A lysine at the very end of the target chain marks one side of this binding site, which also takes in loops, a strand near the chain's start and helical surfaces. The target is a peptidylprolyl isomerase from a Pseudobdellovibrionaceae bacterium, possibly just one domain of it, and the binder is an antibody Fv.

Target sequence: MNQPFKVFHILVKHEYEAQDVIKKIHEGMSFTQAAIKFSTCSSARDGGALGSYKPGRFVETFDEAVTVMPMDTISPPIRTQFGFHIILKK

Starting binder: VH: EVQLVESGGGLVQPKGSLKLSCAASGFTFSSDAMNWVRQAPGKGLEWVARIQNKPYNYVTYYADSVKDRFTISRDDSQSMLYLQMNNLKTEDTAMYYCVRSGRNYWGQGTSVTVSS VL: DIQMTQSPASLSASVGETVTITCRASGNIFGDLAWFQQKQGKSPQLLVYNADLLADGVPSRFSGSGSGTQYSLKINSLQPEDFGSYYCQHSADYPYTFGGGTKLEIK

Structure prediction before any mutation:
């Protein structure tokens, strides 16, 4: 199934912070509220929105995670040079 | 072919109970969150409830209008979604739709009428 | 809770015209907005998700746009099969509320 999708993320400094955010989402917090509350990226004010996916748009580690994850799910913590990401594909 | 088939609707008196079922096929049911949406006769759509999948601990969500009276549940081994409706009110009269998380597939609905 | 105010409530237009239906959210929904079409006696069908992405099989004469609290569905070159009711719904936070609907009648 080849559907277009948009990419969202929450960026935090430490892996334990990412794990804590994942737990809150799994307990019922919405992704957008978690992004507003916890993300250190400027996209936090946009609910974590990074826009439509296009190949080559993201650093390799992030891009690899996005391409294999299912729709409407969050990723485990993904390490990049910027910190730890929690990714949502919608 | 993706199919969602609701059943269990009918005529029930106020304060009564009814359990709706939705049989899913043609996709991996256990991978999706599931929803109930209703539509009163001649009215618009109202989101009723949602249940997450196993990785999200089957967390449930409800509209305020049904909270503490309705219970959404699922059986992933049988690909079934349920809505237990208790203490029914006349305002619960509606067509009830089973909807998968992407909302690109809706069942045909099952009709619930709550009337004296 | 975020409420969706949809306008107009009803609309009549001729085949070939372009129409626009709007939804306003009472708080930011970050583009988490879907549009549905419901023909009389049928289940709703998804038209647009994430504000501007067309669902599979939806004709390109449909388009969605908007951000923040203001969103629109545009139907270019209206066809006879486009009559029916249209609903928006956000999925930014719980509850996932719908707009009140727009009944589109073809003259």
């Amino acid at each position: 199934m080849n559907q277009p999708f948009k990419v969202f993320h929450i960026l935090v400094k430490h892996e334990y912070e990412a794990q804590d955010v994942i737990k809150k989402i799994h307990e019922g917090m919405s992704f957008t509220q978690a992004a507003i509350k916890f993300s250190t990226c400027s996209s936090a004010r946009d609910g974590g929105a990074l826009g439509s996916y296009k190949p080559g748009r993201f650093v390799e580690t992030f891009d690899e995670a996005v391409t294999v994850m299912p729709m409407d799910t969050i990723s485990p913590p993904i390490r990049t040079q910027f910190g730890f990401h929690i990714i949502l594909k919608k | 072919e993706v199919q969602l088939v609701e059943s269990g609707g009918g005529l029930v008196q106020p304060k009564g109970s009814l359990k709706l079922s939705c049989a899913a096929s043609g996709f991996t049911f256990s991978s999706d969150a599931m929803n109930w949406v209703r539509q009163a006769p001649g009215k618009g759509l109202e989101w009723v409830a949602r249940i997450q999948n196993k990785p999200y601990n089957y967390v449930t969500y409800y509209a305020d209008s049904v909270k503490d009276r309705f219970t959404i549940s699922r059986d992933d081994s049988q690909s079934m979604l349920y809505l237990q409706m208790n203490n029914l009110k006349t305002e619960d009269t509606a067509m009830y739709y089973c909807v998968r998380s992407g909302r690109n597939y809706w069942g045909q609905g099952t009709s619930v009428t709550v009337s004296s | 809770d975020i409420q969706m105010t949809q306008s107009p409530a009803s609309l009549s237009a001729s085949v070939g015209e372009t129409v626009t239906i709007t939804c306003r959210a009472s708080g930011n929904i970050f583009g988490d907005l879907a549009w549905f079409q419901q023909k009389q006696g049928k289940s709703p069908q998804l038209l647009v998700y994430n504000a501007d992405l067309l669902a599979d099989g939806v004709p390109s004469r449909f388009s969605g746009s908007g951000s923040g609290t203001q969103y629109s569905l545009k139907i270019n070159s209206l066809q006879p099969e486009d009559f029916g009711s249209y609903y928006c719904q956000h999925s930014a936070d719980y509850p996932y509320t719908f707009g009140g609907g727009t009944k589109l009648e073809i003259k």

All structures and binding outcomes here come from computer prediction, not experiment. Binder residues are marked HC (heavy chain) or LC (light chain), and unmarked residues belong to the target. Numbering is sequential along each chain. Every trial is compared with the reference, the best design so far.

Trial 1. In CDR-L2, LC Asn50 rests on Lys6, bonds to it through its own backbone, and hydrogen-bonds to the Lys90 backbone. What follows from changing LC asparagine 50 to glutamine?

Prediction: The mutation is expected to help, and it joins the reference. Glutamine gives up the Lys90 bond but keeps the Lys6 contacts and packs against Phe8 and Lys90. Its extra methylene probably fills the space between these strand residues better.

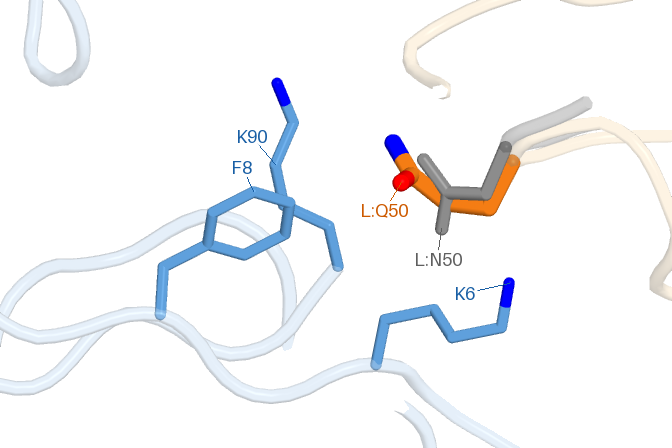
LC asparagine 50 to glutamine near Lys6, Phe8 and Lys90, with the old side chain gray, the new one orange and the target blue. Each close-up shows one of several predicted models, with close polar atoms joined by dashes; some don't hold up in repeat predictions, and the text doesn't count them.

Trial 2. In CDR-H2, HC Tyr56 lies against Ile25, His26 and Ile74, bonding to the Ile74 backbone, while HC Asn57 grazes His26. In CDR-L3, the backbone of LC Ala92 bonds to Thr32. How do HC tyrosine 56 to isoleucine, HC asparagine 57 to alanine and LC alanine 92 to serine fare together?

Prediction: The set is expected to help, and all three carry forward. HC Ile56 packs on Thr73 and Ile74, HC Ala57 settles against His26, and LC Ser92 only brushes Ser30 and Thr32. Smaller side chains may seat CDR-H2 better, but no single mutation can take the credit.

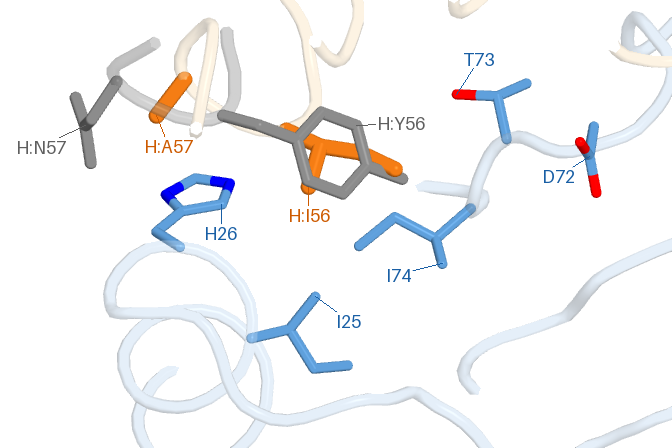
HC tyrosine 56 to isoleucine and HC asparagine 57 to alanine, near His26, Thr73 and Ile74.

Trial 3. LC Gln50 touches Lys6, Phe8 and Lys90. What does LC glutamine 50 to asparagine do in this background?

Prediction: It is expected to hurt badly. The Lys90 backbone bond returns, but Phe8 is out of reach and LC Asp32 stops packing on Lys90. Reach seems to matter more than that bond.

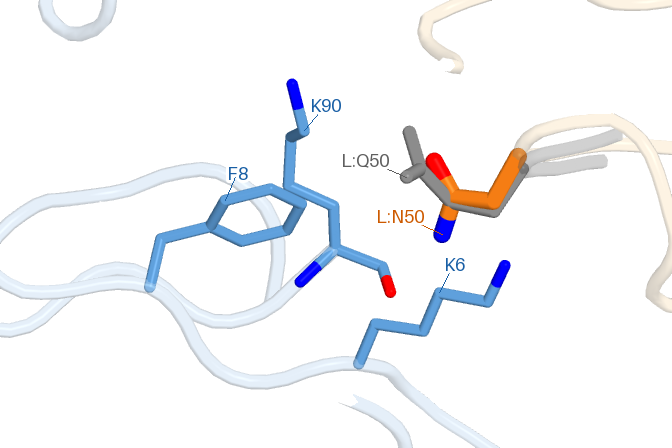
LC glutamine 50 to asparagine, near Lys6, Phe8 and Lys90.

Trial 4. HC Arg50, in CDR-H2, forms a salt bridge with Asp72. How does HC arginine 50 to phenylalanine compare?

Prediction: Little change is expected, so the reference stands. Phenylalanine finds no lasting contact, while LC Ser91 and LC Tyr94 gain contacts with Lys90 and Ser30. Either these compensate or the salt bridge contributes little.

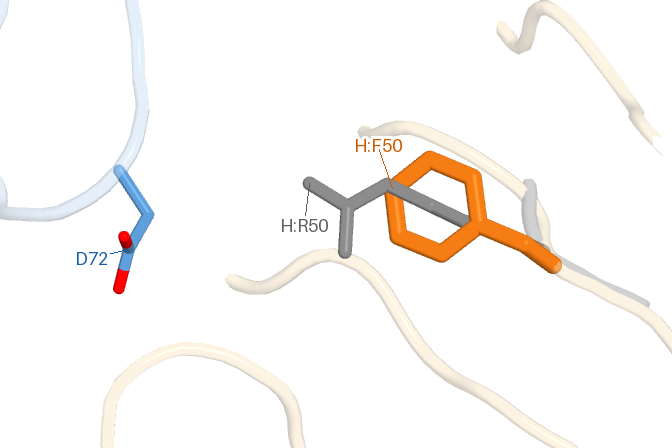
HC arginine 50 to phenylalanine, near Asp72.

Trial 5. HC Ile56 sits against Thr73 and Ile74. What comes of HC isoleucine 56 to valine?

Prediction: Binding is expected to stay about level, and isoleucine remains. Valine leans on His26 instead, while HC Arg50 and HC Gln52 bond to the Asp72 backbone. The loop apparently trades one set of contacts for a comparable one.

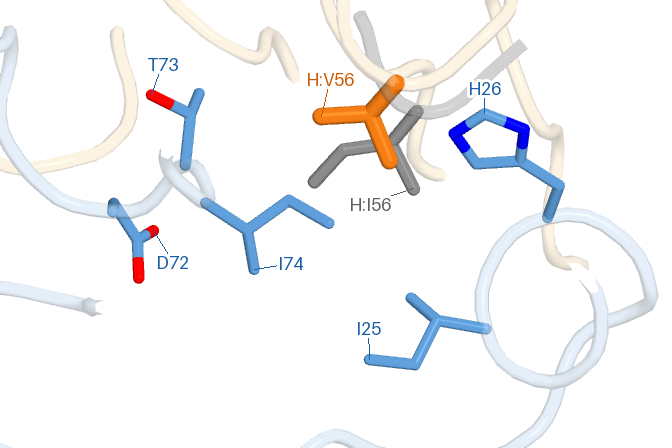
HC isoleucine 56 to valine, near His26, Thr73 and Ile74.

Trial 6. LC Ser92 makes only faint contact with Ser30 and Thr32. What is the effect of LC serine 92 to proline?

Prediction: This is expected to hurt. Proline skims the same residues and Lys90, and HC Tyr61 leaves Gly28, though other contacts appear. These shifts offer no clear explanation; proline's rigid backbone may suit CDR-L3 poorly.

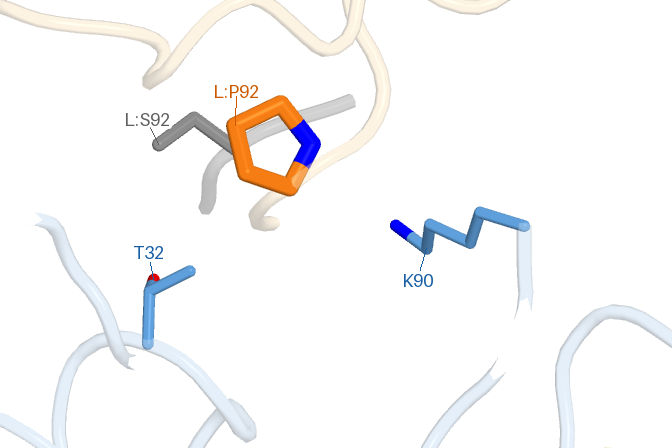
LC serine 92 to proline, near Thr32 and Lys90.

Trial 7. Next along CDR-L3, LC Asp93 hydrogen-bonds to Ser30. How does LC aspartate 93 to leucine turn out?

Prediction: Leucine is expected to hurt. It packs on Gln33 but cannot accept a side-chain hydrogen bond, which suggests that a polar partner for Ser30 is worth more.

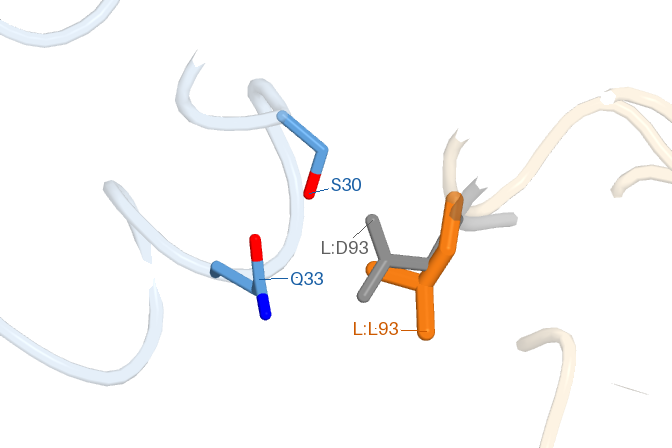
LC aspartate 93 to leucine, near Ser30 and Gln33.

Trial 8. HC Gly102, in CDR-H3, grazes Met71 and Asp72; LC Leu53, in CDR-L2, covers Pro4, Phe5 and Lys6; LC Ser92 brushes Ser30 and Thr32. What about HC glycine 102 to serine, LC leucine 53 to tryptophan and LC serine 92 to arginine?

Prediction: Together they are expected to hurt severely. HC Ser102 stays peripheral, LC Trp53 adds Ser52, and LC Arg92 bonds to Thr32 and the Asp46 backbone. However, LC Phe30 leaves Thr32 and Ile36, and LC Asp32 loses its packing on Lys90. The added bulk may displace CDR-L1.

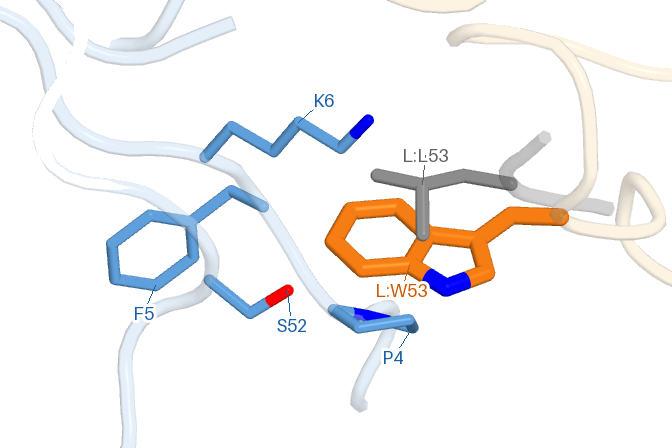
LC leucine 53 to tryptophan, near Pro4, Phe5, Lys6 and Ser52.

Trial 9. HC Ser31, in CDR-H1, rests on Pro70. The framework residue LC Tyr49 bonds to the Pro4 backbone and packs on Lys90, and LC Asp93 bonds to Ser30. Where do HC serine 31 to asparagine, LC tyrosine 49 to leucine and LC aspartate 93 to glycine lead?

Prediction: The combination is expected to hurt greatly. HC Asn31 keeps Pro70, but both new LC residues barely reach the target. Their lost hydrogen bonds are a plausible cause, though this trial cannot divide the blame.

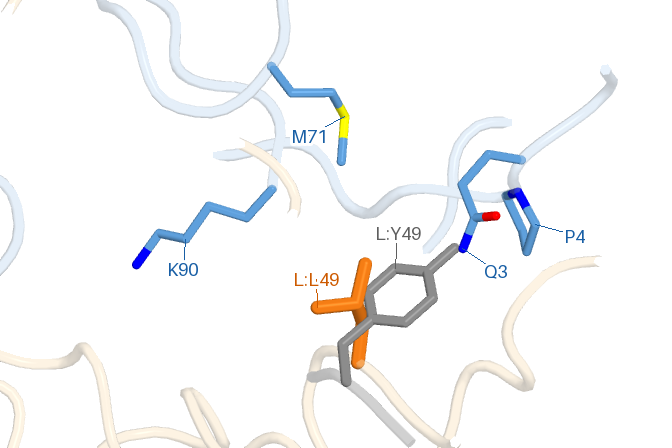
LC tyrosine 49 to leucine, near Gln3, Pro4, Met71 and Lys90.

Trial 10. HC Gly102 lies just within reach of Met71 and Asp72. What does HC glycine 102 to asparagine bring?

Prediction: No real difference is expected, and glycine stays. Asparagine packs on Met71, so there seems to be room here but little reward for filling it.

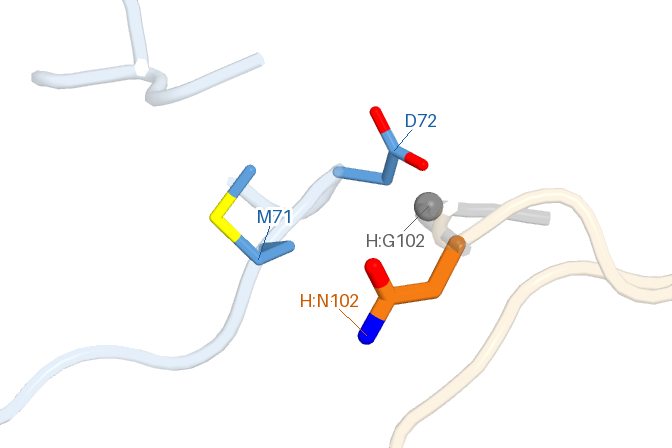
HC glycine 102 to asparagine, near Met71 and Asp72.

Trial 11. HC Ser31 touches Pro70, HC Gln52 grazes Asp72, and LC Gln50 spans Lys6, Phe8 and Lys90. What results from HC serine 31 to arginine, HC glutamine 52 to alanine and LC glutamine 50 to asparagine?

Prediction: These are expected to hurt heavily. HC Arg31 hardly meets Pro70, HC Ala52 has no stable contact, and LC Asn50 again misses Phe8. Given trial 3, the LC mutation could account for the loss alone.

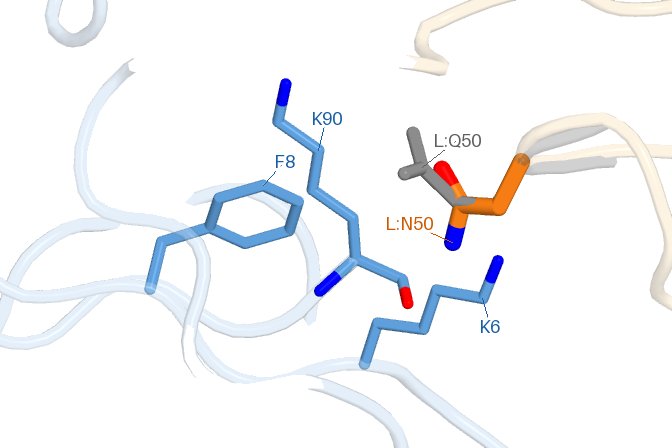
LC glutamine 50 to asparagine, near Lys6, Phe8 and Lys90.

Trial 12. LC Tyr49 links the Pro4 backbone with Lys90. How does LC tyrosine 49 to leucine do by itself?

Prediction: It is expected to hurt, though less than the set in trial 9. Leucine only brushes Gln3, and new contacts elsewhere with Asp72 and Gln3 do not compensate. This position probably needs length and a hydrogen-bond donor.

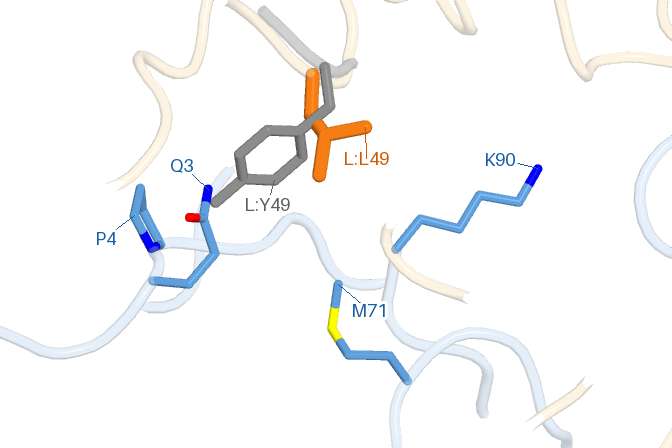
LC tyrosine 49 to leucine, near Gln3, Pro4 and Lys90.

Trial 13. LC Asp32 (CDR-L1) and LC Asp52 (CDR-L2) form salt bridges with Lys90 and Lys6 respectively, and LC Asp93 bonds to Ser30. What happens with LC aspartate 32 to tryptophan, LC aspartate 52 to asparagine and LC aspartate 93 to glutamine?

Prediction: The trio is expected to hurt sharply. The binder cannot be placed reliably, so its new contacts are unknown. Removing the charge partners of both lysines is a reasonable suspect, as is tryptophan's bulk.

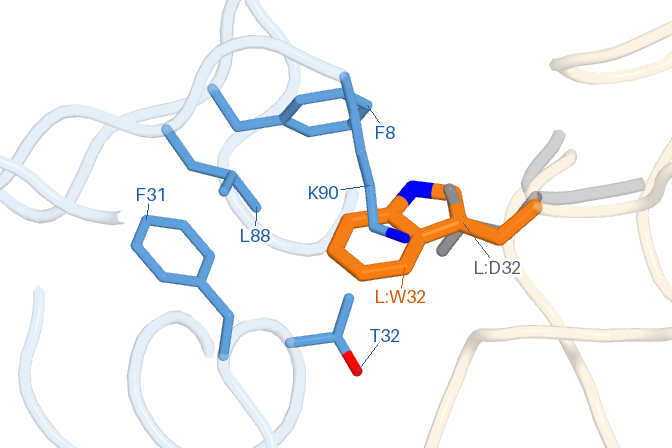
LC aspartate 32 to tryptophan, near Phe8, Phe31, Thr32, Leu88 and Lys90.

Trial 14. LC Tyr49 still bonds to the Pro4 backbone and lies against Lys90. What is the outcome of LC tyrosine 49 to arginine?

Prediction: Arginine is expected to do about as well, and the reference keeps tyrosine. The new side chain bonds to the backbones of Pro4 and Lys90. Taken with the leucine result, this suggests that a long donor is enough and the ring is optional.

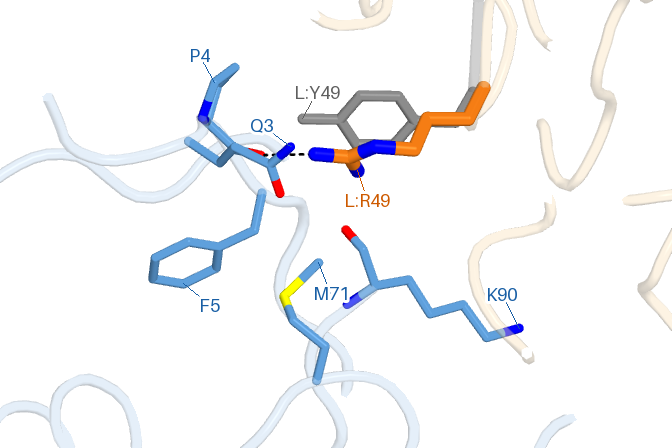
LC tyrosine 49 to arginine, near Pro4 and Lys90.

Trial 15. HC Ile56 packs against Thr73 and Ile74. How does HC isoleucine 56 to asparagine fare?

Prediction: The mutation is expected to help and enters the reference. Asparagine packs on His26 and hydrogen-bonds to both it and the Ile74 backbone. Some neighboring contacts go, while HC Tyr61 gains a bond to the Ile25 backbone. Bonds to the Asp72 backbone also appear, but valine produced those without benefit, so the compact amide's own bonds are the likelier reason.

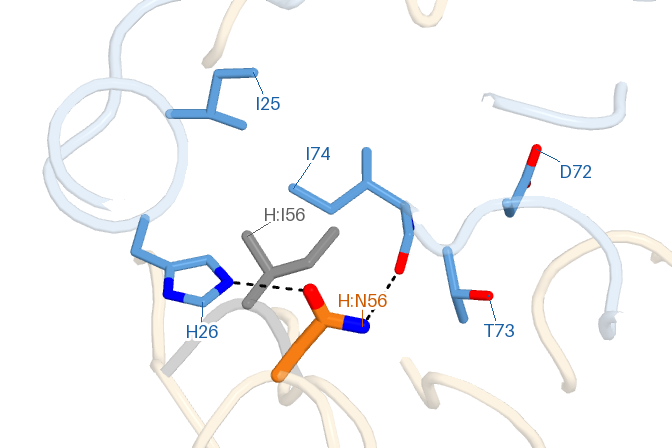
HC isoleucine 56 to asparagine, near Ile25, His26, Asp72 and Ile74.

Trial 16. LC Asp52 pairs with the charge of Lys6. What does LC aspartate 52 to isoleucine do?

Prediction: It is expected to hurt a great deal. Isoleucine scarcely touches Lys6, LC Gln50 loses its bond to that lysine, and packing on His26 and Ile36 lapses. The salt bridge appears to steady the wider interface.

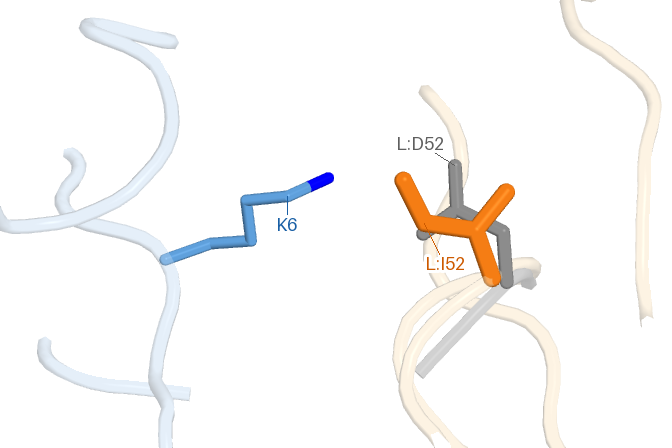
LC aspartate 52 to isoleucine, near Lys6.

Trial 17. HC Ala33, in CDR-H1, skims Asp72 and Thr73; HC Ser101, in CDR-H3, bonds to Asp72; LC Leu53 covers Pro4, Phe5 and Lys6. What comes of HC alanine 33 to valine, HC serine 101 to proline and LC leucine 53 to histidine?

Prediction: The group is expected to hurt markedly. HC Val33 packs on Asp72, but HC Pro101 loses the bond to it, LC His53 keeps only Pro4, and HC Asn56 leaves His26. Any of these changes could contribute.

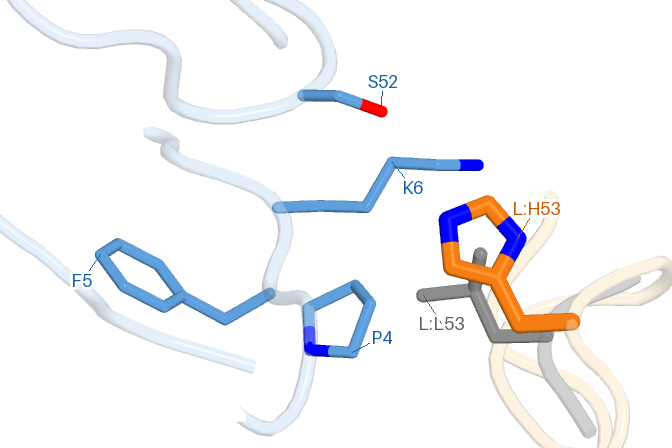
LC leucine 53 to histidine, near Pro4, Phe5 and Lys6.

The best design is the reference from trial 15, which has a confidently modelled interface and is predicted to bind far better than the start. It carries LC Gln50, LC Ser92, HC Asn56 and HC Ala57.

Final binder: VH: EVQLVESGGGLVQPKGSLKLSCAASGFTFSSDAMNWVRQAPGKGLEWVARIQNKPNAYVTYYADSVKDRFTISRDDSQSMLYLQMNNLKTEDTAMYYCVRSGRNYWGQGTSVTVSS VL: DIQMTQSPASLSASVGETVTITCRASGNIFGDLAWFQQKQGKSPQLLVYQADLLADGVPSRFSGSGSGTQYSLKINSLQPEDFGSYYCQHSSDYPYTFGGGTKLEIK

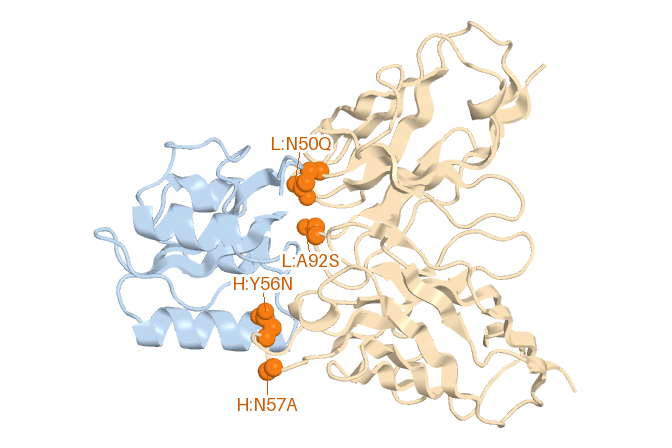
The final complex, with the target pale blue, the binder pale orange and side chains that differ from the start as orange spheres.

The predictions favor a binder that engages Lys6 and Lys90 with acidic side chains at LC 52 and LC 32, although only LC 52 was tested alone. Glutamine at LC 50 packs against both lysines, even though its Phe8 contact is absent from the final model. A long donor at LC 49 suits the Pro4 backbone, aspartate at LC 93 suits Ser30, and asparagine at HC 56 bridges His26 and the Ile74 backbone. LC Leu53 and LC Phe30 supply nonpolar packing around Pro4 and Ile36, though neither was tested in isolation. HC 50 and HC 102, near Asp72, each tolerate the one substitution tried alone.

The predictions argue against shortening LC 50, putting proline at LC 92, or replacing the polar side chains at LC 49, LC 52 and LC 93 with aliphatic ones.